Client: The target is a DUF2188 domain-containing protein from Actinomycetes, possibly one domain of it: MSANHFQILANSEAWVVTLSGKHLATCRSRAEAYDIACKKAEELGSGEIFVHDATGELEFRENIHTPRREDR

The starting minibinder is: SESREARYLRLLAEGFSEEEARREAKVEEIIGKTLPIARFIWENREKLGIKDLSKAELIEIVEPIVRKAFPNEGLSESEIKYIVRVSVKKARQ

Computed backbone of the complex, before any changes:
Amino acid sequence: MSANHFQILANSEAWVVTLSGKHLATCRSRAEAYDIACKKAEELGSGEIFVHDATGELEFRENIHTPRREDR
Amino acid sequence: SESREARYLRLLAEGFSEEEARREAKVEEIIGKTLPIARFIWENREKLGIKDLSKAELIEIVEPIVRKAFPNEGLSESEIKYIVRVSVKKARQ
């Protein structure tokens, strides 16, 4: 039961971040897209990030979860 | 390993602008150079006296190496974070 799936996909001129199928951001670089996804996953408490290469093939995936740290 | 120019040309063929293709090619090339370093540390962690090395600890070791090895590449904080985490993830596979 994973609710927070982030996709980082190349779109000819940019890198698109979606969260559970909805557009979250469009970035000029994959590094920026990855940082946005990581920050959002931490904000939500968990997430799985799927990072694709320029050809659309999955290159790497990562589970992010915030340990039992207080939100303050 | 694939040269920065070869990566750049491939990215242009995928429709990226010259500026974006140069940026991505740089990051990909630096990952290609960082991965062997991360893999060496990971694979030899027992000999290095860090047998119980976590992913977070390997990131902490690799990050300053990247900063020191590529001081003139103009890497942003986001680029460094990405380079290090991708290299560490692939090294531990």

Consultant: Every structure and every verdict on binding here is computed, not measured.

Client: What does F16->M/Y82->R do to the binder?

Consultant: The predicted effect is negative. The binder's F16, in a loop, rests against target A10 and W15. Its Y82, on helix 4, lies against target R30, A31 and Y34 and hydrogen-bonds to R30. The variant cannot be placed reliably. Arginine may be repelled by target R30, but either edit could be responsible.

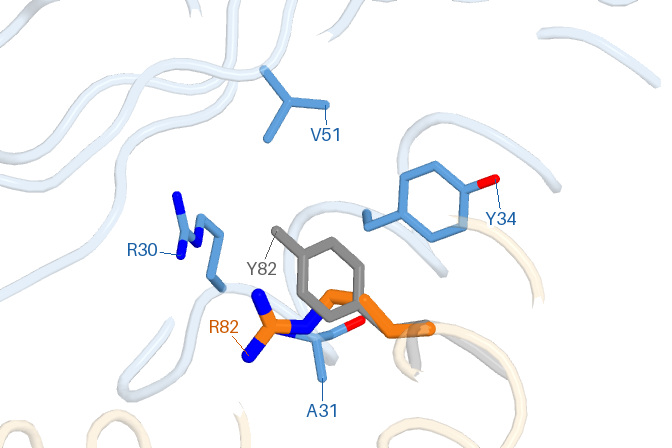
Y82->R overlaid on the earlier pose, with the old side chain gray, the new one orange, and target R30, A31, Y34 and V51 blue. In every panel, a dashed line is a polar contact in that particular model; some don't hold up in repeat predictions, and the text doesn't count them.

Client: And R23->W, on helix 2?

Consultant: It is predicted to bind worse, so the starting design remains the template. Binder R23 sits near the like charge of target R28, and removing that repulsion might seem helpful. The old contacts don't explain the loss, and the new ones are uncertain.

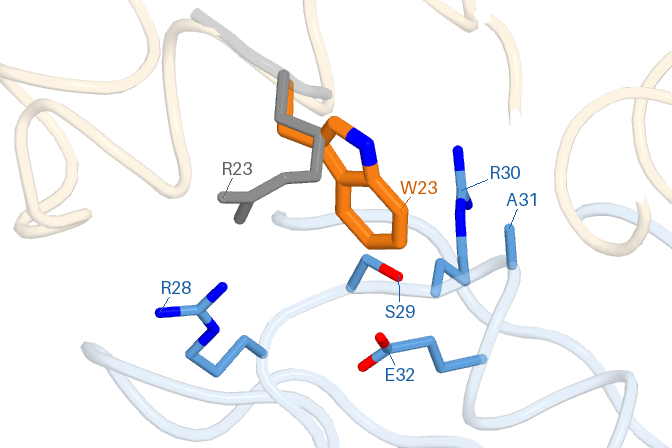
R23->W overlaid on the earlier pose, beside target R28, S29 and E32.

Client: How about F16->Y/E24->W?

Consultant: This variant is also predicted to bind worse, and its position is unresolved. Binder E24, on helix 2, hydrogen-bonds to target W15 and the R30 backbone and forms a salt bridge with R30. Tryptophan cannot keep that charge pairing, though the hydroxyl added at binder position 16 may matter too.

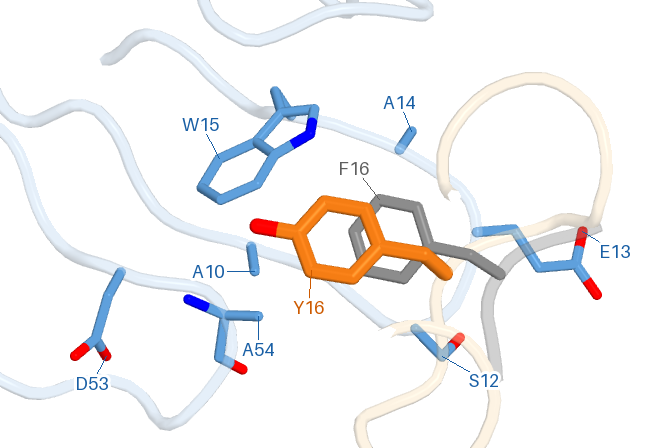
F16->Y overlaid on the earlier pose, near target A10, W15 and A54.

Client: What happens with F16->L/Y82->E?

Consultant: The predicted effect is negative, with no dependable placement. Glutamate could in principle pair with target R30, but the binder gives up its rings against target W15 and Y34. Lost aromatic packing at either site is a plausible cause.

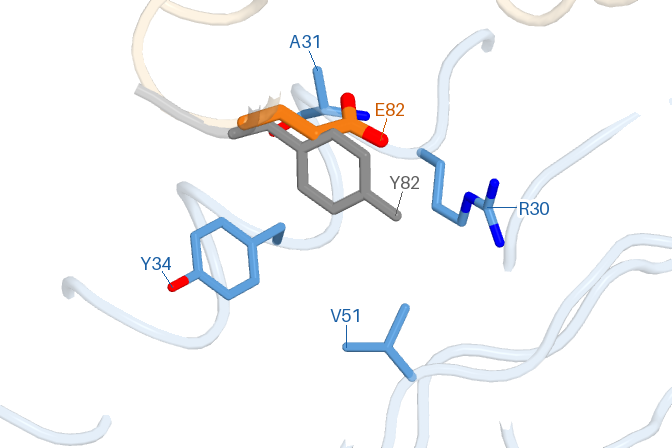
Y82->E overlaid on the earlier pose, among target R30, A31, Y34 and V51.

Client: What about E24->K alone?

Consultant: It is predicted to bind worse. The new contacts are unclear, but the edit reverses the charge of a residue paired with target R30. That probably turns attraction into repulsion and sacrifices the glutamate's hydrogen bonds.

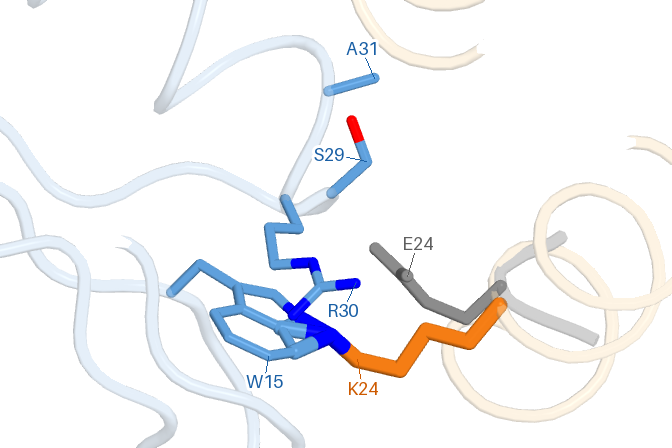
E24->K beside target W15, S29, R30 and A31.

Client: And E14->Q/Y82->F?

Consultant: The predicted effect is positive, and this variant becomes the template. On helix 1, binder Q14 touches target A54 as the glutamate does. Binder F82 loses the hydrogen bond to target R30, keeps its packing against R30, A31 and Y34, and adds V51 and F60. Elsewhere, binder E24 loses its hydrogen bond to target W15. A ring without a hydroxyl may suit this largely nonpolar pocket, although the two edits are not separated.

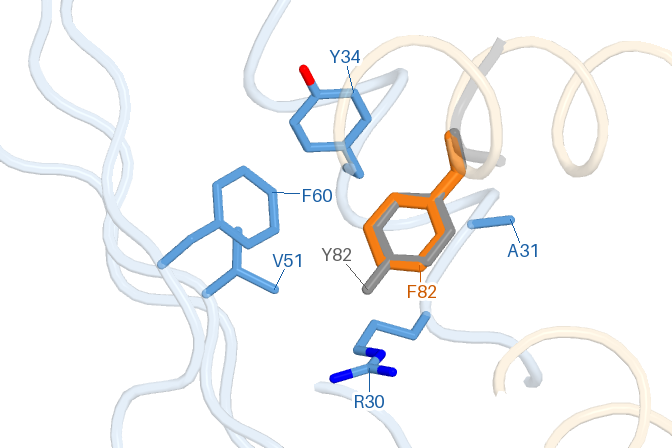
Y82->F among target R30, A31, Y34, V51 and F60.

Client: How does E24->F/E28->W fare?

Consultant: It is predicted to bind far worse. In the template, both of these helix 2 glutamates form salt bridges with target R30. The variant has no trustworthy bound structure, but bulky neutral rings would presumably crowd that arginine while leaving its charge unpaired.

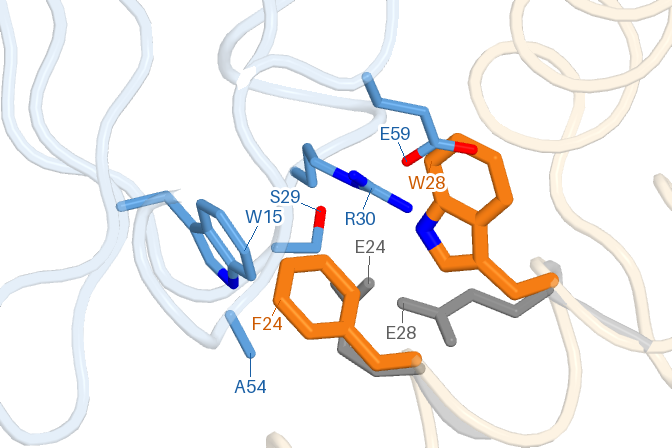
E24->F/E28->W overlaid on the earlier pose, near target W15, R30 and E59.

Client: What does S78->P do?

Consultant: This one is predicted to bind better, and the edit joins the template. Binder S78 touches target A31, while proline lies against both A31 and D35. The position is early in helix 4, where proline is often tolerated, so its ring may add packing while steadying the start of the helix.

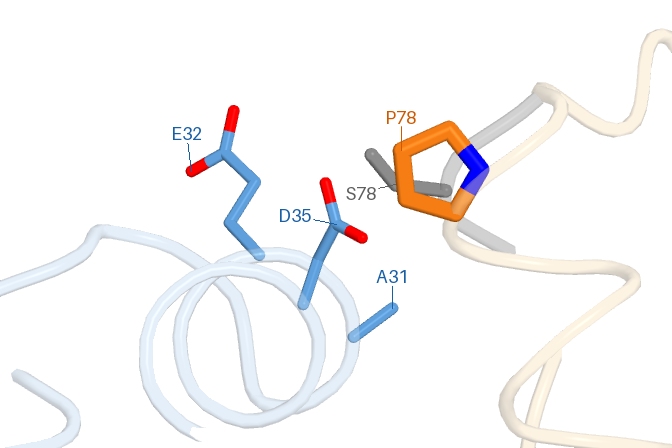
S78->P beside target A31, E32 and D35.

Client: And E79->D/V86->S, on the same helix?

Consultant: The predicted effect is strongly positive, and both edits are carried forward. Binder E79 rests on target A31, which the shorter aspartate only grazes. Serine keeps the valine's contact with target F60, and binder R23 now meets target S29. These small shifts don't account for so large a gain, and neither edit can be credited alone.

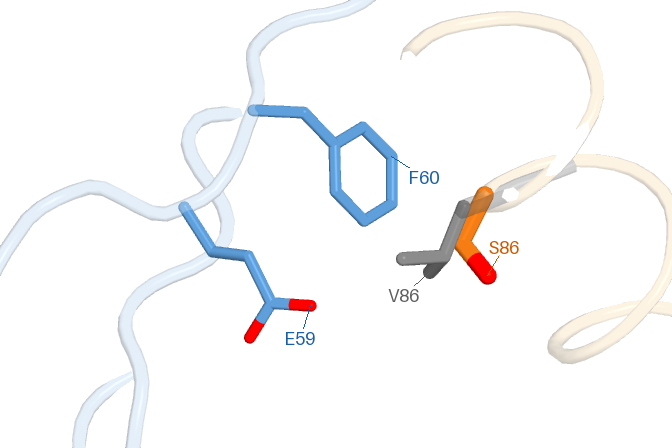
V86->S beside target E59 and F60.

Client: What about K89->V?

Consultant: It is predicted to bind better and becomes the template. The lysine, on helix 4, leans on target F60, whereas valine contacts both F60 and E62. Hydrogen bonds also appear from binder E24 and K55 to the backbones of target R30 and N63, respectively, and from binder R85 to target Y34. A compact nonpolar side chain may let the surfaces settle together.

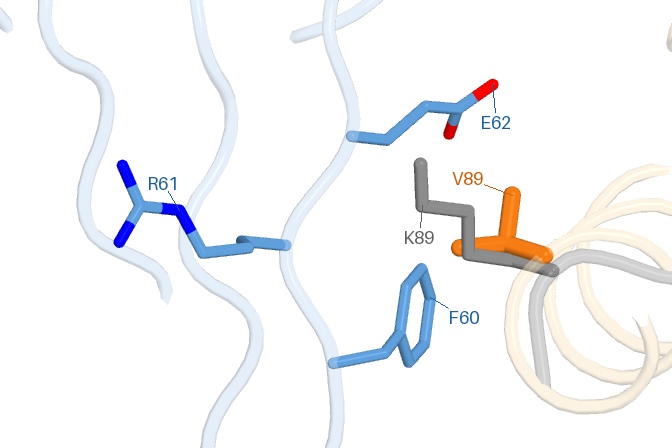
K89->V beside target F60, R61 and E62.

Client: How about E20->G, on helix 2?

Consultant: Predicted binding is about the same, so the template stays. Binder E20 lies against target R28 and forms a salt bridge with it, while glycine makes no lasting contact. Binder R23 ends up near the like charge of that arginine, and binder E24 loses its hydrogen bond to the target R30 backbone. The bridge to R28 appears dispensable.

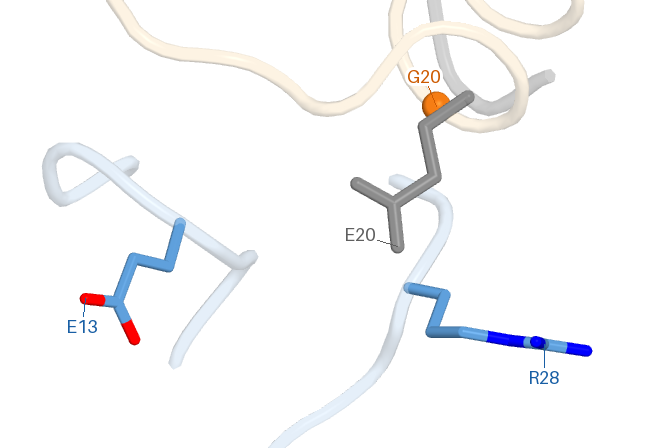
E20->G near target E13 and R28.

Client: What is the effect of E24->S/F82->H?

Consultant: It is predicted to be strongly negative, and no reliable arrangement emerges. Serine may be too short to reach target W15 and the R30 backbone as binder E24 does. Histidine puts a smaller, more polar ring in the pocket that binder F82 fills. Either could drive the loss.

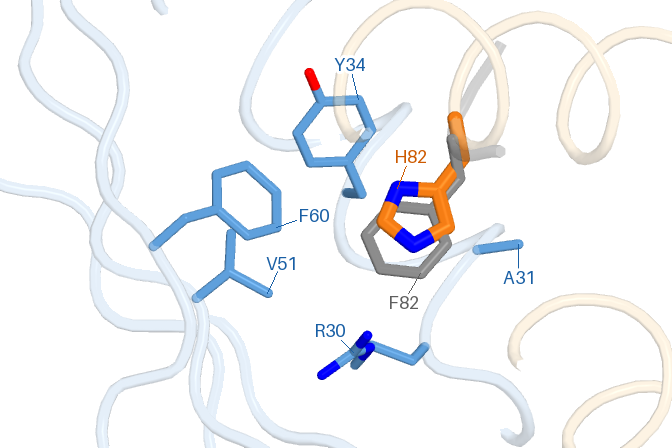
F82->H among target R30, A31, Y34, V51 and F60.

Client: And F82->R by itself?

Consultant: The variant is predicted to bind far worse, which shows that this position matters on its own. Arginine's contacts cannot be assigned. It probably forfeits the ring's fit against target Y34, V51 and F60 while bringing a positive charge next to target R30.

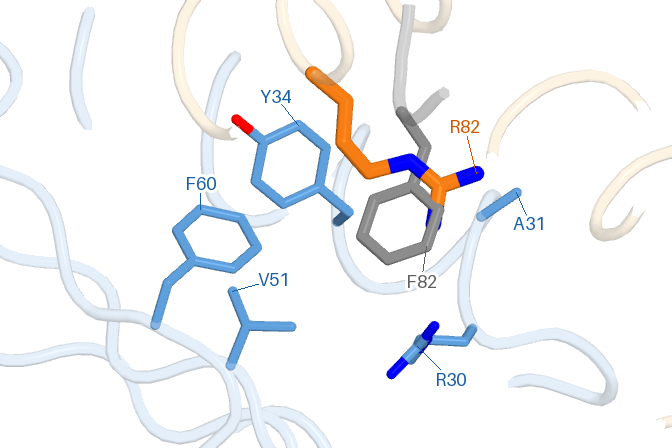
F82->R among target R30, A31, Y34, V51 and F60.

Client: What about E20->D/F82->W?

Consultant: The predicted effect is neutral, and the template is unchanged. Aspartate retains the salt bridge to target R28, and tryptophan meets the same target residues as phenylalanine. Binder Q14 and G15 gain hydrogen bonds to the backbones of target N11 and S12, respectively, without a net benefit. The pocket seems to accept a larger aromatic ring.

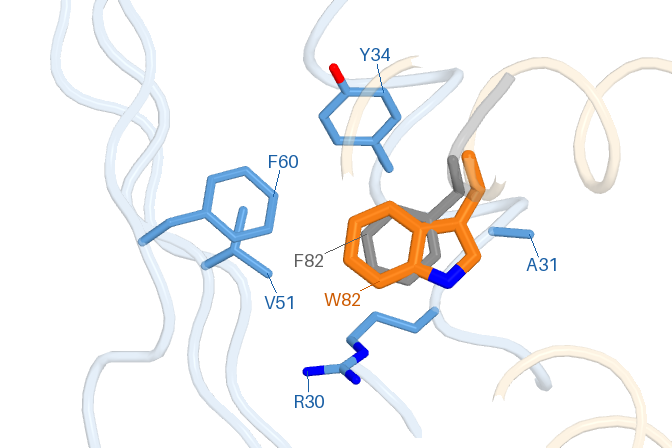
F82->W among target R30, A31, Y34, V51 and F60.

Client: How does R23->N/R85->L do?

Consultant: It is predicted to bind worse. Binder R23 touches target S29 and forms a salt bridge with target E32, whereas asparagine only brushes S29. On helix 4, leucine contacts target Y34, F60 and E62 but lacks the arginine's hydrogen bond to Y34 and salt bridge to E62. Binder E24 and K55 also lose their hydrogen bonds to the target backbone, and binder P78 parts from target D35. The extra packing apparently cannot offset these losses.

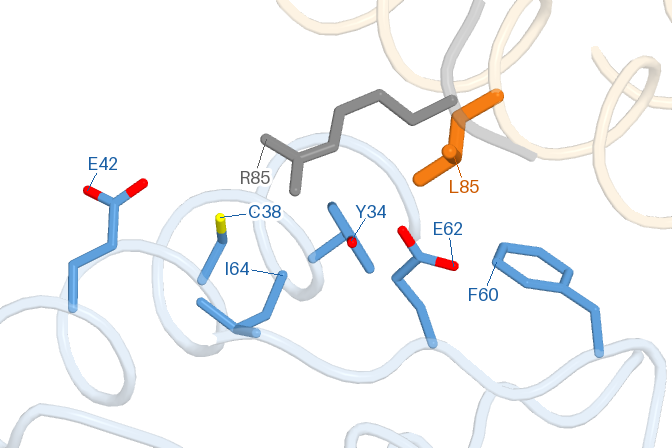
R85->L near target Y34, F60 and E62.

Client: And R23->Y/E24->D?

Consultant: Here the predicted effect is negative. Tyrosine stays against target S29 but drops the salt bridge to target E32. Aspartate pairs with the charge of target R30, yet lacks the glutamate's contacts with W15 and the R30 backbone. Binder E28 also gains a bridge to that arginine, but like charges draw together: binder R7 with target R30, and binder E28 with target E59. Reach may matter as well as charge at position 24, though the tyrosine could share the blame.

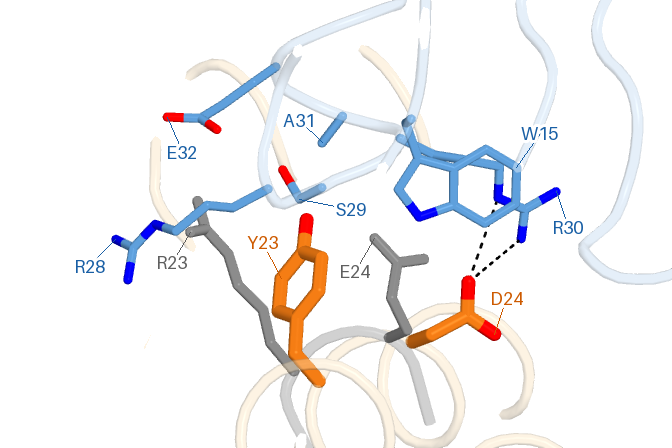
R23->Y/E24->D near target W15, S29, R30 and E32.

Client: What does G15->L/P78->Y do?

Consultant: The variant is predicted to bind worse. The binder's loop glycine skims target S12, and leucine only skims target E13 and A54. Tyrosine keeps the proline's contacts and adds target E32. Helix 1 gains packing against target D53, A54 and T55, but binder R23 loses target S29 and E32, and binder E24 loses target W15. The added bulk may tilt the binder away from its helix 2 contacts.

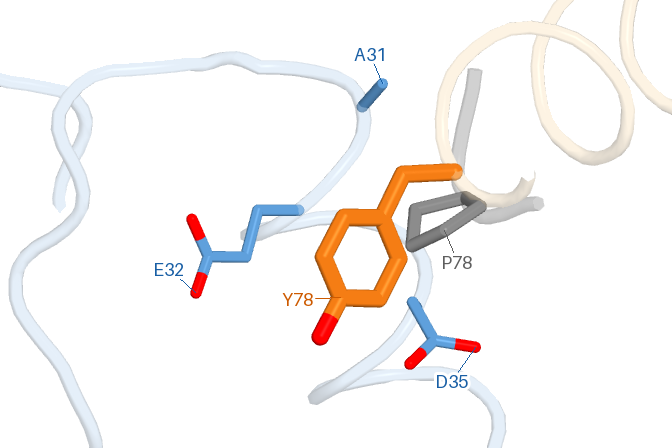
P78->Y beside target A31, E32 and D35.

Client: Which design is best overall?

Consultant: The template carrying E14->Q/S78->P/E79->D/Y82->F/V86->S/K89->V. It is predicted to bind far better than the start, with a confidently modelled interface. Its sequence is: SESREARYLRLLAQGFSEEEARREAKVEEIIGKTLPIARFIWENREKLGIKDLSKAELIEIVEPIVRKAFPNEGLSEPDIKFIVRSSVVKARQ

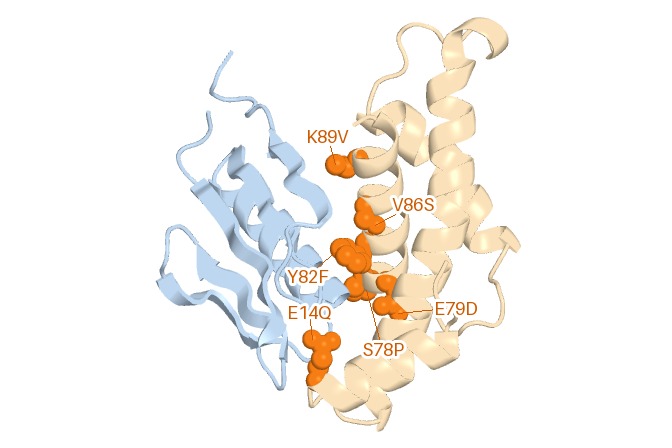
The whole final complex, with the target pale blue, the binder pale orange, and side chains that differ from the start as orange spheres.

Client: So what does this target want from a binder?

Consultant: The predictions favor an interface built around helix 4, with a largely nonpolar aromatic ring at binder position 82 against target R30, A31, Y34, V51 and F60. Phenylalanine suits it, and tryptophan appears tolerated. Compact side chains are favored on either side: proline at 78 against target A31 and D35, and valine at 89 against target F60 and E62. Aspartate at 79 and serine at 86 are strongly favored as a pair, for unclear reasons.

Around that core, the predictions favor glutamate at binder position 24, reaching target W15 and the R30 backbone. The best design also keeps binder F16 against target W15, and pairs binder R23, K81 and K90 with target E32, D35 and E59, respectively, and binder K55 and R85 with target E62. Most of these are not tested individually.

The predictions argue against arginine at binder position 82, lysine at 24 and tryptophan at 23. With less certainty, because the edits come in pairs, they also disfavor other replacements of binder E24, glutamate or histidine at 82, losing the salt bridges at 23 and 85, and adding bulk at 15 and 78.